# Shaping a minibinder for a MerR-type helix-turn-helix protein

The target is an HTH MerR-type domain-containing protein from Lactobacillaceae, possibly one domain of it: MPAARKTPGYRIGQVSELKSISPYTLRYYDNQKLLPKVFRDKNGARRFTEEDLQWLDMIKCLKNTNMPLEEIKLFVDSTYEGKNTLNNRIKLLQGQEKQIKKNIAQQQLYLEKVRLKIKTLKKQKEN

The starting design is a 63-residue minibinder: ESEAKKALRKEYKELLKDSEEEFAGQRAEYPPGSPEYKKLKKEAKDFKKEAKAHYDAMDKALD

Predicted starting complex, target first:
Amino acid sequence: MPAARKTPGYRIGQVSELKSISPYTLRYYDNQKLLPKVFRDKNGARRFTEEDLQWLDMIKCLKNTNMPLEEIKLFVDSTYEGKNTLNNRIKLLQGQEKQIKKNIAQQQLYLEKVRLKIKTLKKQKEN
Amino acid sequence: ESEAKKALRKEYKELLKDSEEEFAGQRAEYPPGSPEYKKLKKEAKDFKKEAKAHYDAMDKALD
């Protein structure tokens, strides 16, 4: 009696393929409380909704832009407390936006440095 | 012995316990020796291996 066919939601293996996130990382995120609503079926297996997949996109973005784990947890917890936390959630993301902009500017400076060196080496090669 | 290392070890043990319970529940839906049962057994082994590697890396980072 395969309960998976009768239970709504995506299995962890399906999510892993869809989002290119390992099954280990998905369980780790859930155990770290980075995912606010992961359903467990009667056998304890995780079942992900479309909303969970959208959350994974956001969590992946925040993790990959180096938001501290504690701030990500605060953002997740605040979302499920409702509209009273809307301003706080906006402030958290505005802080992350500022940090991302800073990193982009820094990477642009490094790119210019590399481009200049490439030009220098090409001129040496021409001689 | 640090509080951070103790917390990390507790989180690691809880992660392993939760995952083992999940895999065991999933395997119970299939006969031993079936393709589904064997796949879940392999996934459980792969999970433990990855969890240990991740724990070791985080533990070393706390040195």

The site combines a helical face of the target (Y24, R27, Y28, N31 and Q32) with an arginine-rich stretch of strand and loop from R40 to R47, with R11 and I12 nearby. Binder helix 1 runs across both parts, while helix 2 lies against the target's tyrosines.

All structures and binding effects described here are computed, and none is measured. Each mutant is made from, and compared with, the best design so far, called the baseline. Substituted positions always belong to the binder.

## 1. Positions 22, 29 and 50

The first mutant changes E to I at position 22, E to D at position 29 and E to Q at position 50. The modelled interface deteriorates sharply, leaving no reliable binding mode.

In the baseline, E22 forms salt bridges with target R27 and R46 and a hydrogen bond to the R46 backbone. Isoleucine can do neither, a plausible cause. However, E29 (bonded to target N43) and E50 (against target Y24) change too, so the blame cannot be assigned.

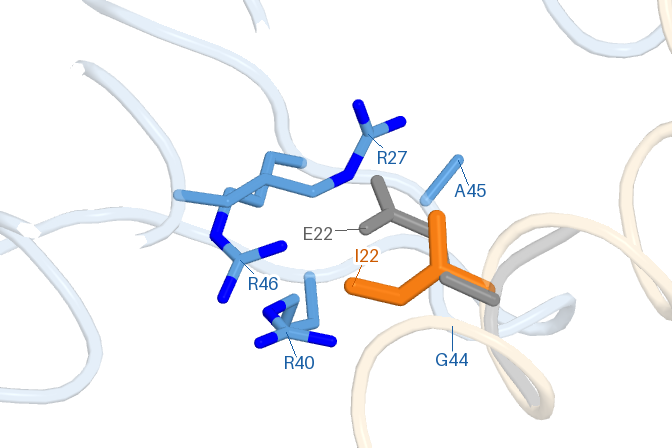
E to I at position 22, overlaid on the earlier pose near target R27, A45 and R46, with the old side chain gray, the new one orange and target residues blue. The close-ups each come from a single predicted structure, whose polar contacts are dashed; the text counts only contacts that most of the models share.

## 2. Positions 15, 51 and 54

This mutant combines L to G at position 15, A to W at position 51 and H to Y at position 54. Predicted affinity is far lower, and the binder's placement becomes uncertain.

All three original residues touch target Y24, and H54 hydrogen-bonds to it. Glycine removes a nonpolar side chain and tends to destabilize helices, while the larger aromatic rings may crowd the tyrosine.

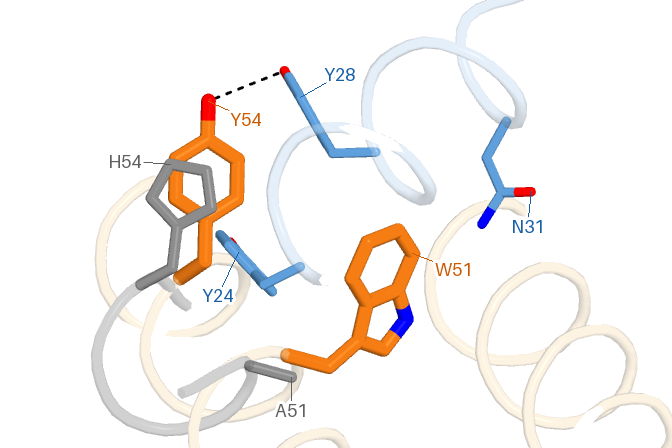
H to Y at position 54 and A to W at position 51, with target Y24, Y28 and N31.

## 3. Positions 23 and 58

Here the substitutions are F to M at position 23 and M to K at position 58. The modelled interface improves, and this mutant becomes the baseline.

M23 rests against target R27, as phenylalanine did. M58 only grazed target Y28, whereas K58 hydrogen-bonds to it. Binder Q26 also gains a hydrogen bond to target R27, and binder E22 fits closer against target R46. The lysine is an attractive explanation, but it is not tested alone.

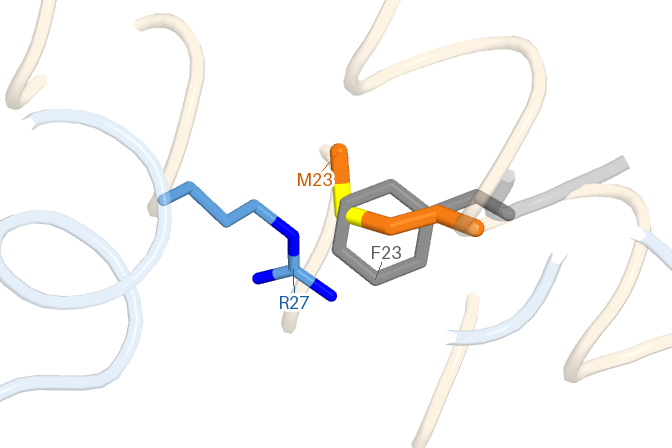
F to M at position 23, beside target R27.

## 4. Position 22

Changing E to Y at position 22 is computed to be highly unfavorable, and no dependable complex emerges.

This single substitution isolates the position. A bulky, neutral ring replaces the carboxylate that bridges target R27 and R46, suggesting that this basic pocket needs a negative charge, a compact side chain, or both.

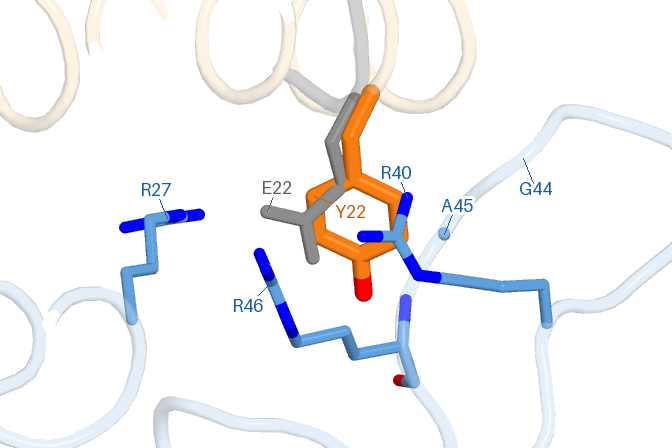
E to Y at position 22, overlaid on the earlier pose among target R27, R40, A45 and R46.

## 5. Positions 25 and 26

With G to T at position 25 and Q to W at position 26, predicted affinity is lower.

T25 makes fuller contact with target N43, and W26 lies against target R11 and A45, but the hydrogen bond from Q26 to target R27 disappears. Added contact evidently does not guarantee a better design.

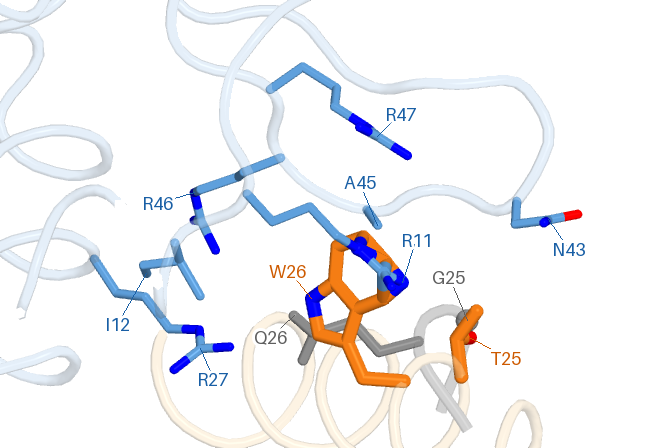
Q to W at position 26 and G to T at position 25, with target R11, R27, N43 and A45.

## 6. Positions 11 and 47

The pair E to D at position 11 and F to M at position 47 leaves predicted affinity essentially unchanged, so the baseline stands.

The shorter D11 loses the hydrogen bond to target Q32, and M47 keeps contact with target Y24 but not R27. Binder L15 and Q26 lose contacts too. One possible compensation is that binder E29 no longer sits close to the like-charged target D41.

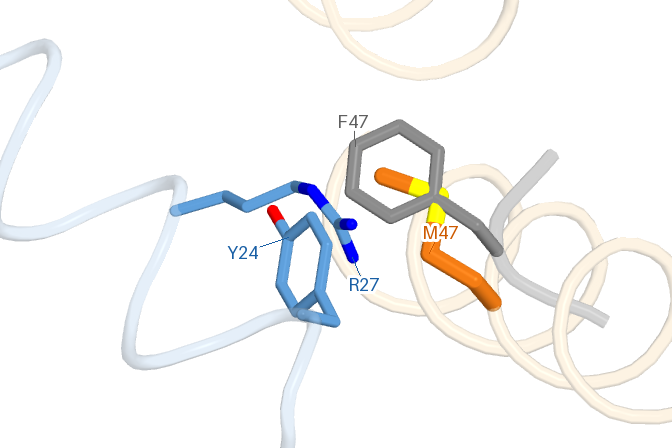
F to M at position 47, with target Y24 and R27.

## 7. Position 47

When the only change is F to Y at position 47, the modelled interface deteriorates.

The ring still meets target Y24 and R27, but binder L15 loses contact with target Y24 and N31. The added hydroxyl may shift the fit, or be costly to bury without a partner.

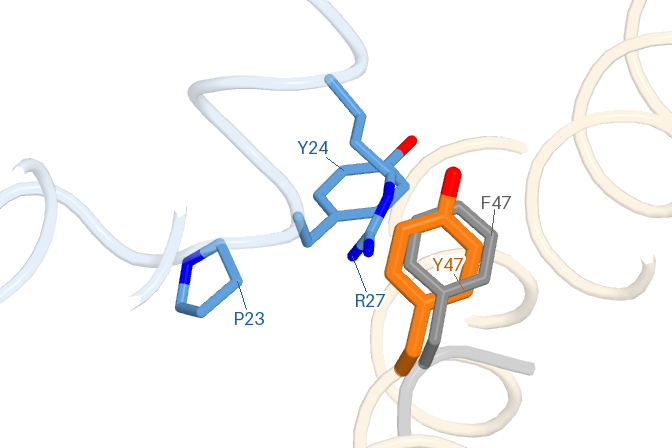
F to Y at position 47, near target P23, Y24 and R27.

## 8. Position 14

The substitution E to D at position 14 is computed to be unfavorable.

Both side chains only brush target N31, so the contacts do not explain the result. Aspartate's weaker preference for helices may contribute.

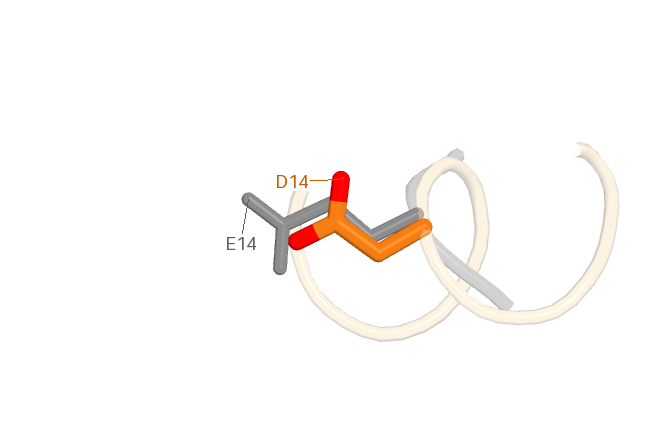
E to D at position 14, with no target residue close enough to be drawn.

## 9. Positions 15 and 50

This mutant carries L to R at position 15 and E to V at position 50. Predicted affinity falls steeply, with no trustworthy arrangement of the two chains.

L15 nestles against target Y24, Y28 and N31, and arginine would bring positive charge into that patch, near target R27. Valine, a poor helix former, also replaces a residue touching target Y24. Either could be responsible.

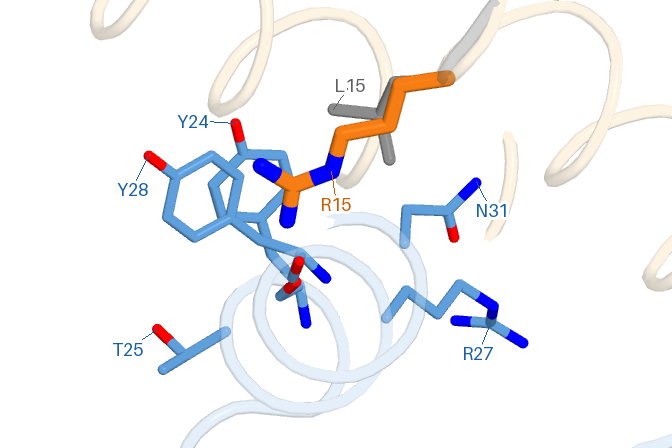
L to R at position 15, overlaid on the earlier pose with target Y24, R27, Y28 and N31.

## 10. Positions 29, 50 and 51

Together, E to Y at position 29, E to K at position 50 and A to G at position 51 are computed to be strongly unfavorable. The binder finds no convincing position.

Tyrosine cannot keep the salt bridge that E29 makes with target R11 in this baseline. The other substitutions reverse a charge and remove a methyl group beside target Y24. Losing two acids probably suits this basic site poorly.

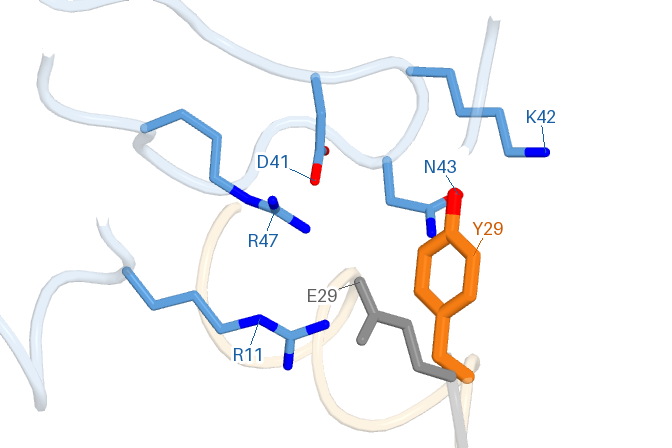
E to Y at position 29, overlaid on the earlier pose near target R11, D41, N43 and R47.

## 11. Position 15

With L to F at position 15, predicted affinity is higher, and the mutant becomes the baseline.

Phenylalanine keeps leucine's contacts with target Y24, Y28 and N31 and also reaches R27. Its broad, nonpolar ring probably fills this aromatic patch more completely. Since nothing else is substituted, the gain belongs to this change.

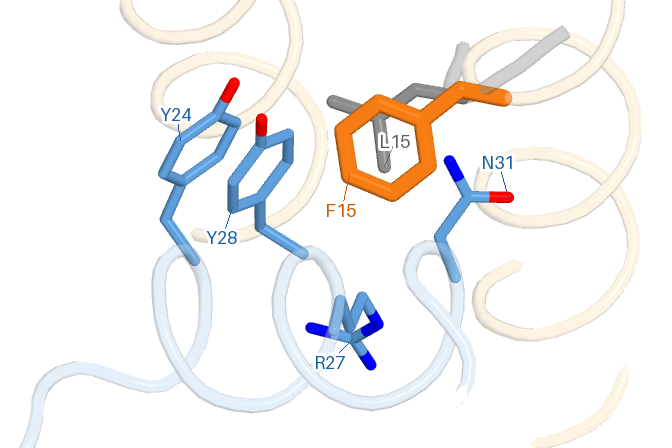
L to F at position 15, among target Y24, R27, Y28 and N31.

## 12. Position 10

Replacing K with E at position 10 is computed to be about neutral and is not carried forward.

Neither residue has a lasting contact with the target, and a new contact between binder E22 and target R40 brings no clear benefit. Adding negative charge away from the interface accomplishes little here.

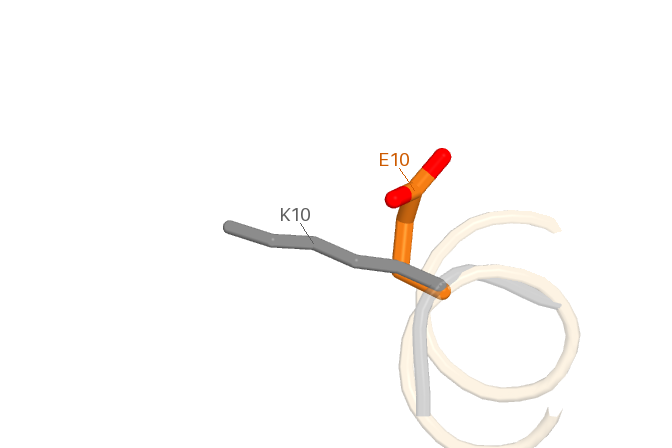
K to E at position 10, with no target residue near enough to be shown.

## 13. Positions 11, 18 and 29

The substitutions are E to H at position 11, D to S at position 18 and E to D at position 29. The modelled interface deteriorates severely, and the binding mode is no longer well defined.

Serine cannot form the salt bridges of D18 with target R40 and R46. The hydrogen bonds from E11 to target Q32 and from E29 to target N43 are also at risk, so the cause remains unresolved.

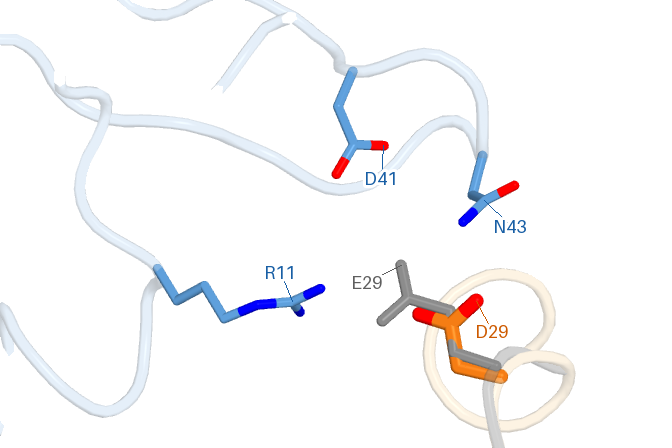
E to D at position 29, overlaid on the earlier pose with target R11, D41 and N43.

## 14. Positions 18 and 47

Combining D to H at position 18 with F to Y at position 47 gives far lower predicted affinity and no credible docking.

Y47 alone did less harm in mutant 7, on an earlier baseline. That points toward H18, which puts a larger, non-acidic side chain beside target R40 and R46, although the substitutions may compound each other.

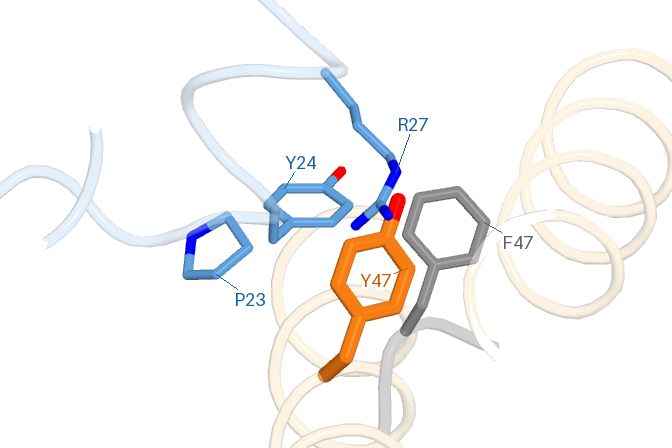
F to Y at position 47, shown with target P23, Y24 and R27.

## 15. Positions 21, 22 and 23

This mutant has E to R at position 21, E to D at position 22 and M to F at position 23. The modelled interface improves, and all three pass into the baseline.

E21 had no stable target contact, but R21 lies against target R40 and G44 despite sharing R40's charge. D22 keeps the salt bridge to target R27 and the bond to the R46 backbone, though not the R46 salt bridge. The restored F23 still meets target R27.

Elsewhere, binder D18 trades its salt bridges for a backbone hydrogen bond with target R40, so those bridges are not indispensable. Binder A28 meets target N43, binder E29 pairs with target R47, and binder Q26 leaves target A45. No single substitution can be credited for this rearrangement.

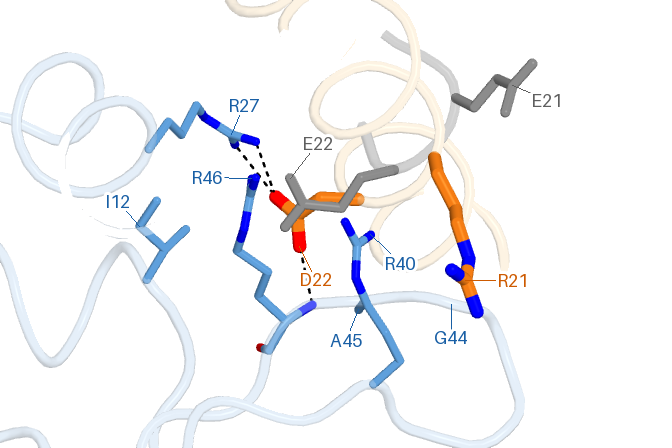
E to D at position 22 and E to R at position 21, with target R27, R40, G44 and R46.

## 16. Positions 29 and 55

For E to R at position 29 with Y to M at position 55, the computed effect is highly unfavorable, and the complex cannot be placed with confidence.

E29 now bridges target R11 and R47. Arginine would probably repel both, even if it suited the nearby target D41. Methionine also removes an aromatic neighbor of target Y28, which may add to the loss.

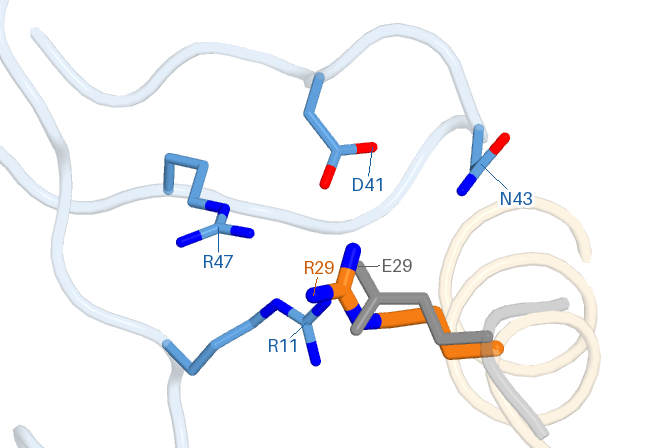
E to R at position 29, overlaid on the earlier pose near target R11, D41 and R47.

## 17. Position 47

On the current baseline, F to Y at position 47 lowers predicted affinity.

Again the ring keeps its contacts with target Y24 and R27 while another residue suffers: binder D22 no longer lies snugly against target R27. The repetition supports the inference that the hydroxyl disturbs the surrounding fit.

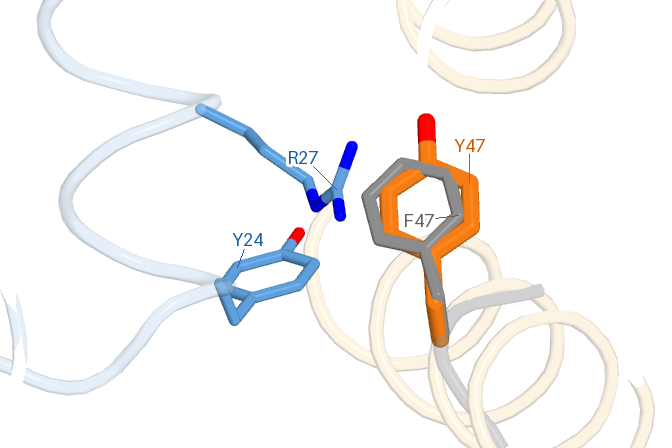
F to Y at position 47, beside target Y24 and R27.

## 18. Position 50

After E to Y at position 50, the modelled interface is about as good as before, and the baseline is kept.

Both residues lean against target Y24. The acid therefore appears dispensable here, and an aromatic ring adds no clear advantage.

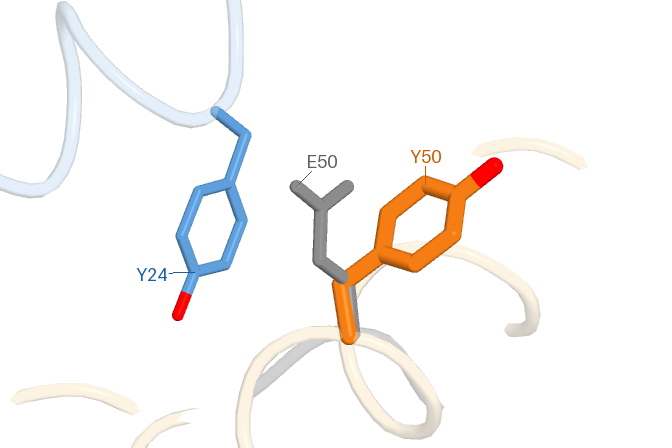
E to Y at position 50, next to target Y24.

## What the target wants

The best design comes from mutant 15: ESEAKKALRKEYKEFLKDSERDFAGQRAEYPPGSPEYKKLKKEAKDFKKEAKAHYDAKDKALD

It differs from the start by F15, R21, D22 and K58, position 23 having returned to phenylalanine. Its predicted affinity is far higher than the start's, and its interface is modelled with confidence.

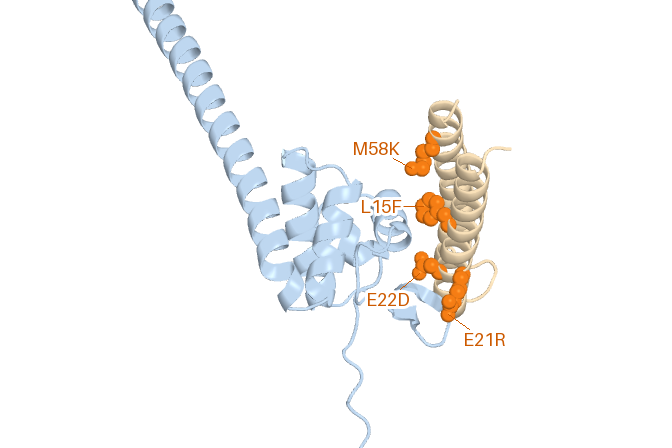
The final complex, with the target pale blue, the binder pale orange and side chains that differ from the start as orange spheres.

Against target Y24, R27 and Y28, the predictions favor nonpolar rings, with phenylalanine preferred over leucine at binder position 15 and over tyrosine at position 47. The best design completes this patch with a small A51, the rings of F23 and Y55, and hydrogen bonds from H54 and K58, though none of these is tested alone.

Facing the target's arginines, the predictions favor acids: aspartate or glutamate at position 22, aspartate at 18 and glutamate at 29. The evidence is most direct at 22, since the other two change only in combinations. R21 shows that a positive charge can be accommodated nearby, and positions 10 and 50 tolerate the single substitutions tried.

The predictions argue against removing the acids at 18, 22 and 29, adding a hydroxyl at 47, or shortening E14 to aspartate. With less certainty, they also discourage glycine or arginine at 15 and added bulk at 25, 26 and 51.